# A nanobody against a bacterial DUF433 protein

The surface this nanobody covers on its target, a bacterial DUF433 domain-containing protein, is part loop and part helix. The loops present exposed backbone, a histidine, tyrosines and basic side chains, while the helices mix acidic residues with nonpolar ones.

Target sequence: MENINLKTLIERITLNADVCHGKPTIRNMRYPVDMILDLLASGMSFDEIKEDYPSIEDADILACLAFASRLTQVKTIQRLVV

Starting nanobody: DVQLVESGGGLVNPGGSLRLSCAASGRISSHLYTGWFRQAPGKEREFVVAIKGDVIINDAVSLEGRFTISRDNAKNTVYLQINSLRPEDTAVYYCASFWLGRFEPKPEPDDVIYWGQGTLVTVSS

Co-folded model of the target and the binder:
């Protein structure tokens, strides 16, 4: 596994009002962070995701995880009702 | 890279029917919807209907059940059957493939990953 700087990693996540109606996305591509996280949660490997989306790199997937990790560090987290 | 190619558009009389086809040049991931938007002259692109596996999402109120989507996995093709055509259905119809999040009821055009080039449907008045 490559040495990946966490600060540099998070910079891959973009917020652009004209891309996916302003959802967090990877490098202004139409791949929102929630999509990548849901694919991982469904059991897809990094290699399987990259096979479906060749423009995505390992660091992009790690960036989505780092973004989500940062969000869980807030002091007030509301439990989602399913 | 996946390309979507629509066909089946044309000129029809009011009350008529058309069947549009959207053939994909490669595999579309099973977690994406594939379906249709349309753009009438002078209007913005609007969502019509899409399918993912057995799940169908549509704007049923504005379409009044006249639009039926289906898929033939063997041909990698999605179909749109349009019945009881009206002049206001005149538009360019675009095939689209997109991700839709769990709490999003319908897509917006800037969510679309793959667009087709469009096929014109004209309903004479």

Residues are numbered sequentially along each chain, not by an antibody convention. All structures and binding effects here are computed, and only experiments could confirm them.

In the starting design, the binder's CDR1 loop sets Arg27, Ser29 and His31 against a patch formed by target Leu39, Asp52 and Tyr53. In CDR3, Trp99 rests on target Met35 and Asp38, and Ile113 on target Tyr31. Binder Glu104, Glu108, Asp110 and Asp111 gather around the target loop carrying His21. Each mutant is made from, and compared with, the baseline, meaning the best design so far.

## The acidic residues of CDR3

Glu104Tyr/Asp111Ser is predicted to bind more weakly than the starting design. Both original side chains hydrogen-bond to target His21, and Glu104 also forms a salt bridge with target Lys23, although it lies near the like charge of target Asp34. The swaps remove both carboxylates, which plausibly loosens the hold on this loop. The mutant cannot be placed reliably on the target, so its new contacts are unknown.

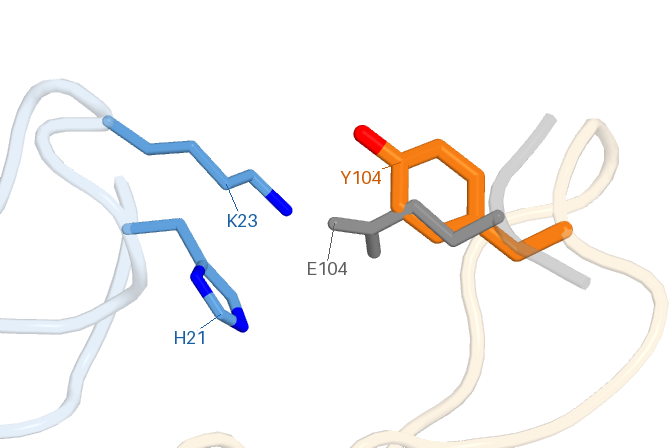
Glu104Tyr beside target His21 and Lys23, with the old side chain in gray, the new one in orange and target residues in blue. Each close-up shows one of several predicted models, with close polar atoms joined by dashes; a bond that most other predictions lack is treated as absent in the text.

Asp110Glu/Asp111Ser is also expected to reduce affinity. Binder Asp110 lies close along the target loop, pairing backbone to backbone with Cys20 and hydrogen-bonding to the backbone of His21. Glutamate keeps the charge but adds length, while serine at 111 gives up a carboxylate. With no dependable model of the mutant complex, either swap could be responsible.

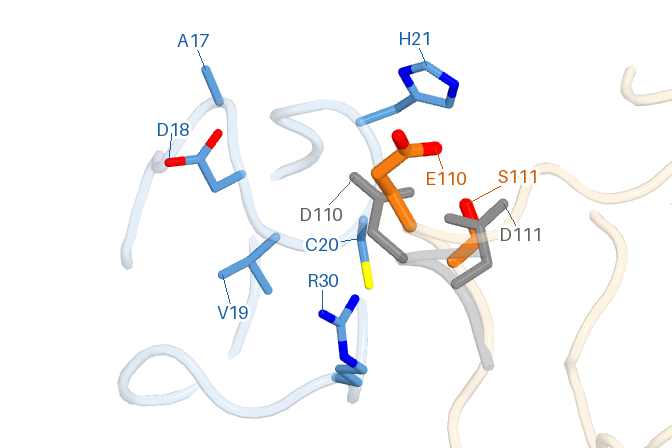
Asp110Glu/Asp111Ser with the target stretch from Ala17 to His21, and Arg30.

## CDR1 and its partners in CDR3

With Arg27His/Trp99Asn, predicted binding is weaker, and the starting design remains the baseline. Binder Arg27 forms a salt bridge with target Asp52, and Trp99 covers helical Met35 and Asp38. Histidine is shorter than arginine and mostly neutral, and asparagine offers little of an indole's broad surface. These are possible costs, but the mutant's position on the target is too uncertain to show them.

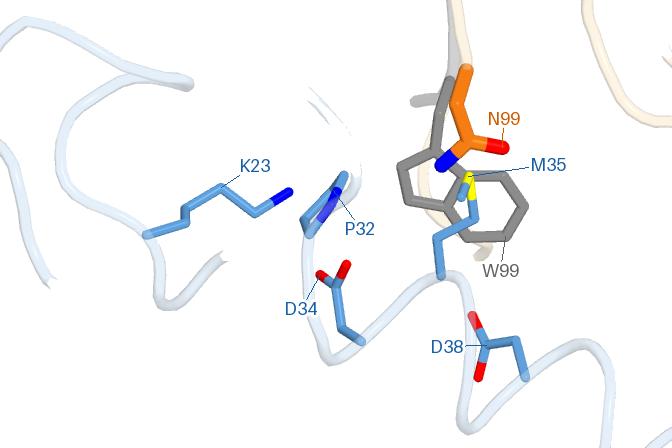
Trp99Asn among target Lys23, Pro32, Asp34, Met35 and Asp38.

Leu32Asp/Glu108Tyr is predicted to bind far more tightly, and both swaps enter the baseline. In CDR1, Leu32 only grazes target Tyr53, whereas Asp32 packs against it and hydrogen-bonds to it. A carboxylate is a natural acceptor for a tyrosine hydroxyl. In CDR3, Tyr108 lies against target His21 as the glutamate did, but now offers an aromatic ring. Binder Asp110 also gains packing with target Asp18 and Val19. This mutant alone cannot divide the credit between its swaps.

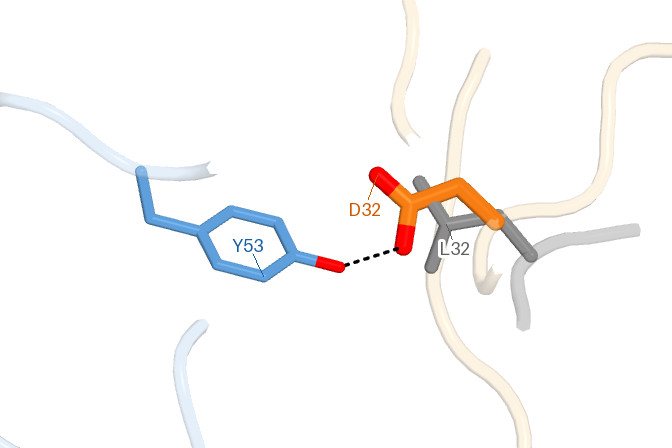
Leu32Asp next to target Tyr53.

## Around target His21

Glu104Leu is expected to reduce affinity sharply. Leucine is similar to glutamate in size, but it can form neither the hydrogen bond to target His21 nor the salt bridge to Lys23, and no reliable binding arrangement emerges. As a single swap, it shows that position 104 matters in the models. The polar contacts apparently outweigh any repulsion from target Asp34.

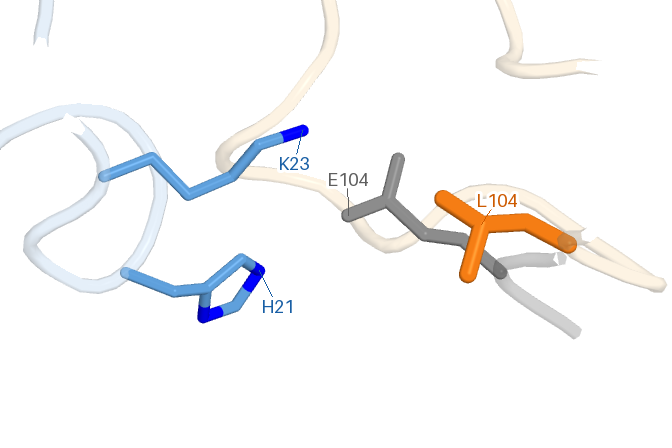
Glu104Leu with target His21 and Lys23.

Asp111Val is predicted to bind more weakly. The aspartate's hydrogen bond to target His21 gives way to packing between valine and target Cys20. Other binder residues respond: Asp110 picks up a hydrogen bond to His21 but loses contact with target Asp18 and Val19, and Glu104 loses its own bond to His21. Asp111 thus seems to help organize a polar network that extends beyond its own contact.

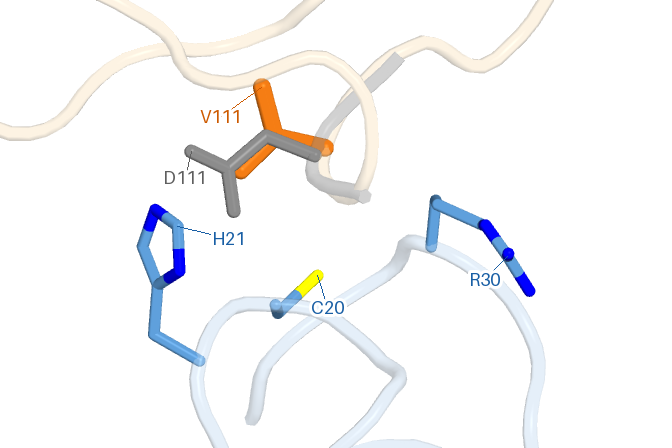
Asp111Val near target Cys20, His21 and Arg30.

Asp110Ser/Tyr114Trp is expected to enhance affinity, and the pair is carried forward. Ser110 preserves the hydrogen bonds to the backbone of target Cys20 and His21 and still touches Val19. It gives up packing with Asp18 and Cys20, along with a backbone hydrogen bond to Arg30. Binder Tyr114 only brushes target Tyr31, and Trp114 has no consistent partner on the target. The contacts do not explain the gain, though removing a charge from an acidic cluster near target Asp18 might help.

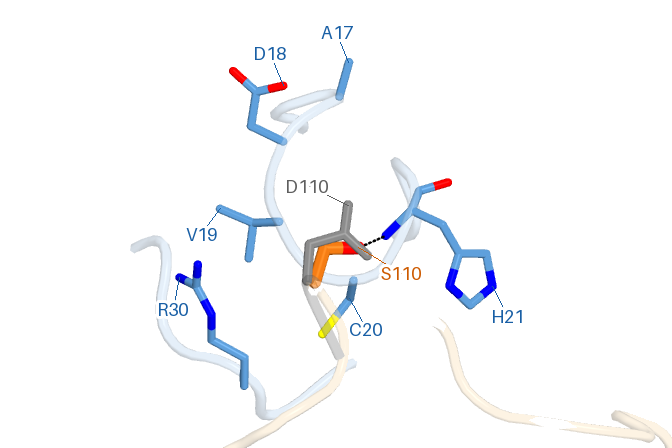
Asp110Ser along target Ala17 to His21, with Arg30 also drawn.

For Tyr108Gly, the prediction is weaker binding. The tyrosine rests against target His21, while glycine makes no lasting contact. Loss of that packing is the simplest explanation, although glycine may also make CDR3 more flexible and so more costly to fix in place.

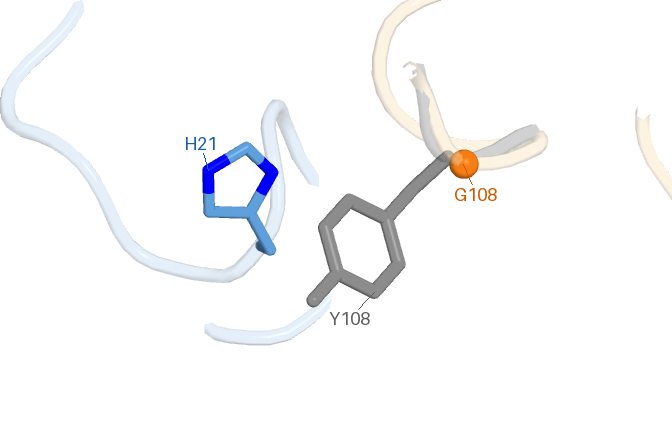
Tyr108Gly beside target His21.

## The Asp52 patch and the packing residues of CDR3

Arg27Leu leaves predicted affinity about the same, and the baseline keeps its arginine. The salt bridge to target Asp52 is replaced by simple packing against that residue. A salt bridge can look important yet contribute little, because pairing charges means partly stripping them of water, and that may be the case here.

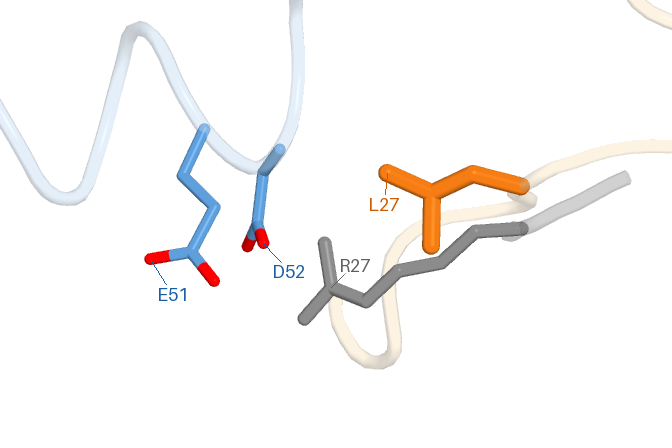
Arg27Leu with target Glu51 and Asp52.

Tyr108Leu is expected to reduce affinity. Leucine still packs against target His21, so merely touching that residue is not enough. Taken with the glycine result, this suggests that something particular to tyrosine, perhaps its flat ring or its hydroxyl, suits the site better than a branched aliphatic group.

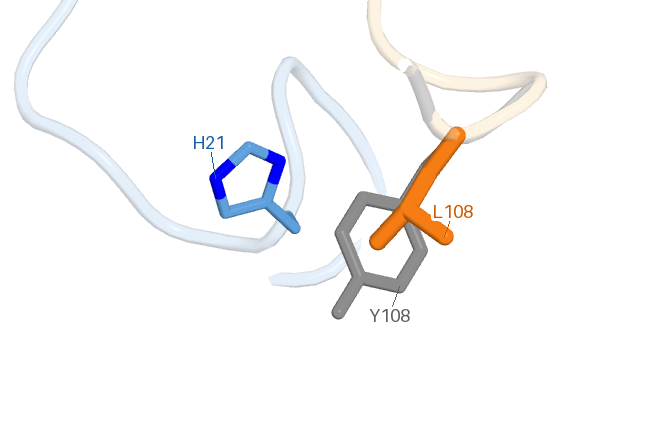
Tyr108Leu next to target His21.

Asp32Val/Trp99His is predicted to bind far more weakly. In the baseline, binder Asp32 hydrogen-bonds to target Tyr53, and Trp99 spreads across target Pro32, Asp34, Met35 and Asp38. A valine side chain cannot accept that bond, and histidine has a much smaller ring system than tryptophan. Both CDRs may therefore lose their grip at once, but the mutant has no well-defined placement and the effects cannot be separated.

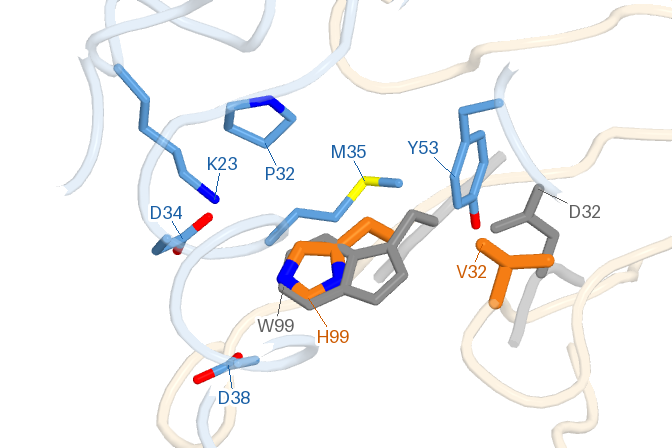
Asp32Val/Trp99His with target Lys23, Pro32, Asp34, Met35, Asp38 and Tyr53.

His31Arg/Tyr108Phe lowers the expected affinity. Binder Arg31 packs against target Leu39 and Met44 as the histidine does, Phe108 stays on target His21, and the backbone of Ser110 even gains a hydrogen bond to target Arg30. Nothing in these contacts accounts for the loss. A positive charge beside nonpolar side chains is one candidate, and the missing hydroxyl at 108 is another.

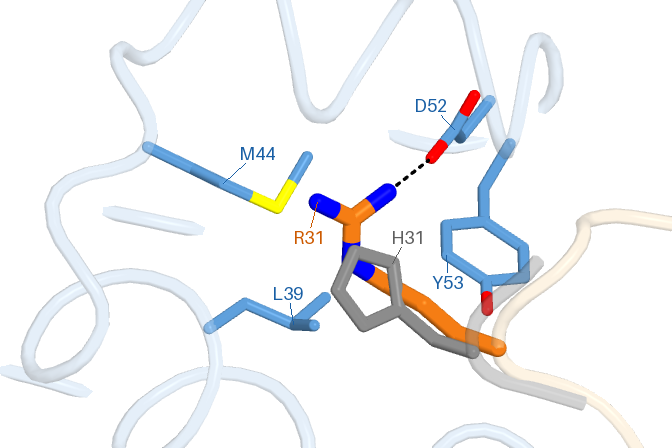
His31Arg among target Leu39, Met44, Asp52 and Tyr53.

## Target Tyr31 and the His21 loop

Ile113Val is predicted to bind more tightly and becomes the baseline. Both side chains, near the end of CDR3, pack against target Tyr31, so the contacts offer no clear cause. Valine keeps the branched, nonpolar character with one carbon fewer, and it may simply fit the space more comfortably.

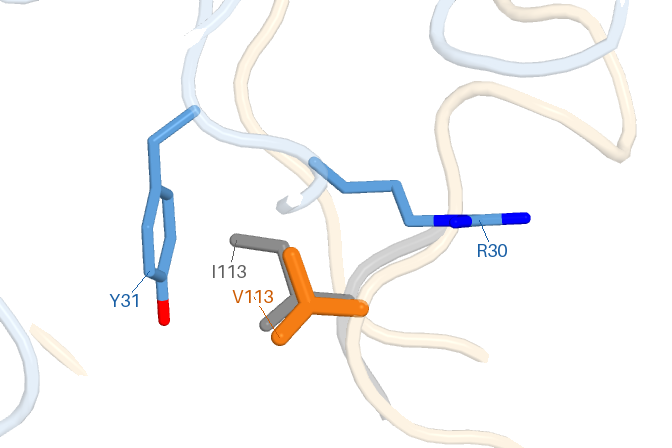
Ile113Val beside target Arg30 and Tyr31.

Glu104Val/Ser110Asp is expected to reduce affinity greatly. Val104 makes no sustained contact, so the glutamate's links to target His21 and Lys23 are gone. Asp110 retains the bonds to the target backbone, shifts its packing from Val19 to Cys20 and His21, and adds a hydrogen bond to His21. Because leucine at 104 is very costly by itself, while earlier baselines accommodate Asp110, position 104 probably accounts for much of the drop.

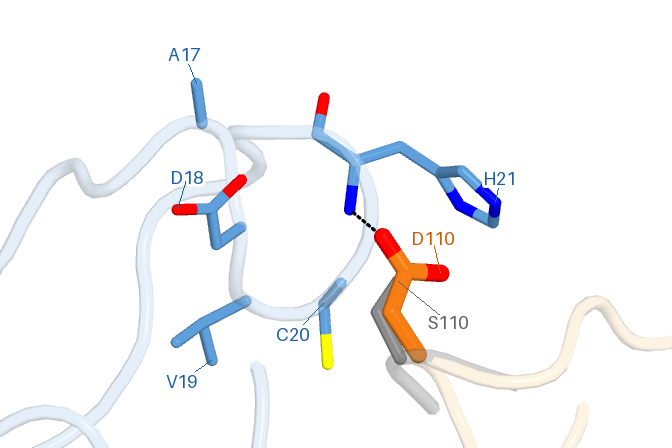
Ser110Asp along the target stretch from Ala17 to His21.

For Ser110Phe/Asp111Glu, much weaker binding is predicted. Ser110 sits near enough to the target loop for their backbones to pair, and a phenyl ring may be too bulky to allow this. Glutamate at 111 keeps the charge but could overshoot the hydrogen bond to target His21. Both ideas remain conjecture, since the mutant yields no trustworthy complex.

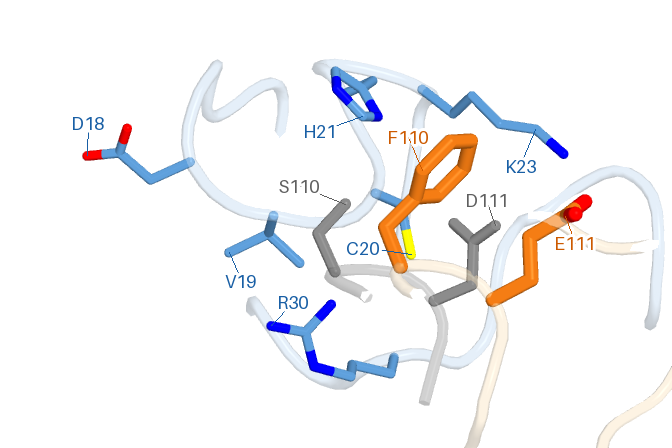
Ser110Phe/Asp111Glu with target Asp18 to His21, Lys23 and Arg30.

## Contacts with target Tyr53 and His21

Asp32Val/Asp111Leu is predicted to bind far more weakly. The binder's aspartates hydrogen-bond to target Tyr53 and His21 respectively, and neither nonpolar replacement can do so. How the mutant would sit is unresolved. The outcome agrees with the cost of Asp111Val alone, but Asp32Val appears only alongside other swaps, so its share is unknown.

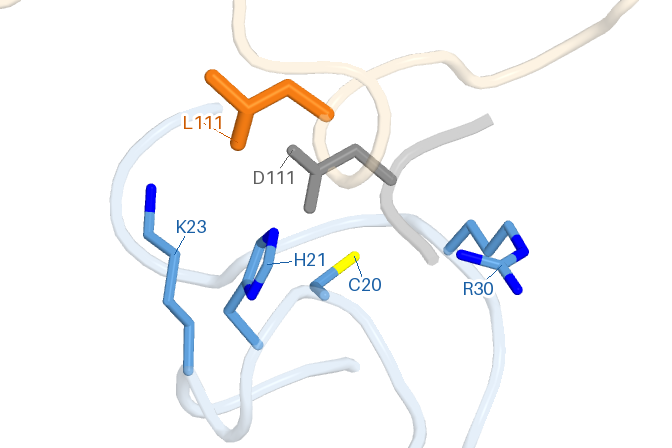
Asp111Leu near target Cys20, His21, Lys23 and Arg30.

Ser29Thr is expected to reduce affinity. In CDR1, Ser29 packs against and hydrogen-bonds to both target Asp52 and Tyr53. Threonine keeps the packing and the bond to Tyr53 but loses the bond to Asp52, which now pairs with binder His31. The added methyl group may turn the hydroxyl away from its best position, and the replacement bond apparently does not compensate.

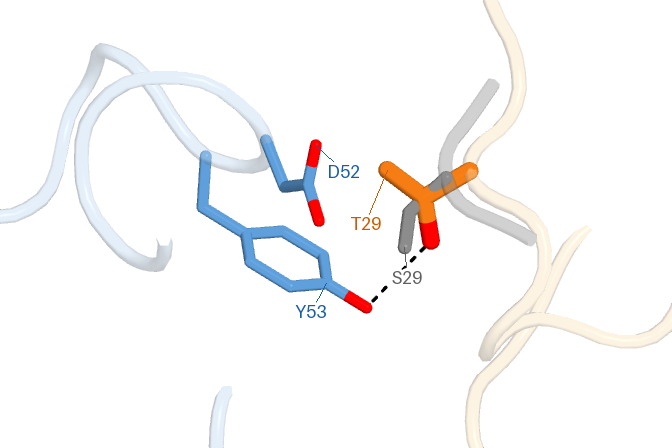
Ser29Thr with target Asp52 and Tyr53.

Tyr108Phe/Val112Ile is predicted to bind more weakly, leaving the baseline unchanged. Phe108 maintains the packing against target His21, and binder residue 112 only skims target Arg30 in either form, so the contacts leave the result unexplained. Both mutants containing Phe108 lose ground, which hints that the tyrosine hydroxyl is useful, although neither isolates it.

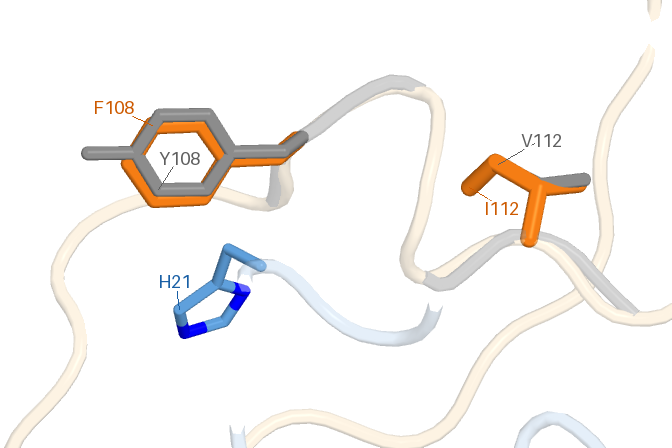
Tyr108Phe/Val112Ile with target His21.

## The interface as a whole

The best design carries Leu32Asp/Glu108Tyr/Asp110Ser/Ile113Val/Tyr114Trp. It is predicted to bind far more tightly than the starting nanobody, and its interface is modelled with confidence.

Final nanobody: DVQLVESGGGLVNPGGSLRLSCAASGRISSHDYTGWFRQAPGKEREFVVAIKGDVIINDAVSLEGRFTISRDNAKNTVYLQINSLRPEDTAVYYCASFWLGRFEPKPYPSDVVWWGQGTLVTVSS

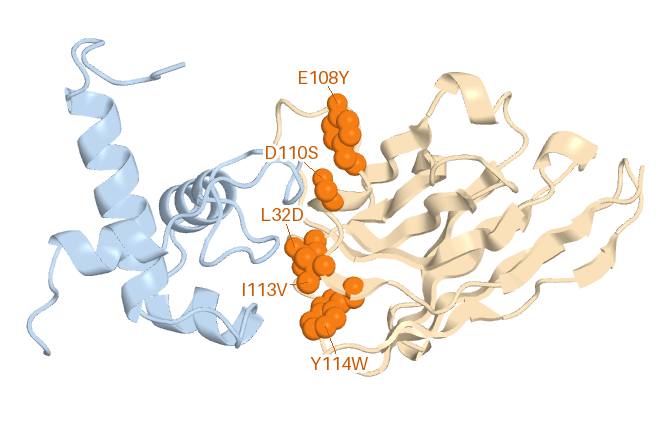
The whole final complex, with the target in pale blue, the binder in pale orange and the side chains that differ from the start as orange spheres.

The predictions favor a binder that surrounds target His21 with both polar and aromatic partners. Single swaps support glutamate at 104, which also reaches target Lys23, aspartate at 111 and tyrosine at 108. At 110 the favored design has a small, neutral serine whose backbone pairs with target Cys20, though its benefit cannot be separated from that of Trp114. Against target Tyr31, valine at 113 is preferred to isoleucine.

On the patch around target Asp52 and Tyr53, the models favor short hydrogen-bonding side chains: serine at 29 and, on the evidence of paired swaps, aspartate at 32. Paired swaps likewise argue for keeping binder His31 against target Leu39 and Met44, and the broad ring of Trp99 across target Met35 and its neighbors. Position 27 is more forgiving, accepting leucine about as well as arginine.

Above all, the predictions discourage nonpolar replacements for the acids at 104 and 111. They also count against giving up the tyrosine at 108 or adding a methyl group at 29 and, less certainly, against shrinking residue 99 or placing a bulky side chain at 110.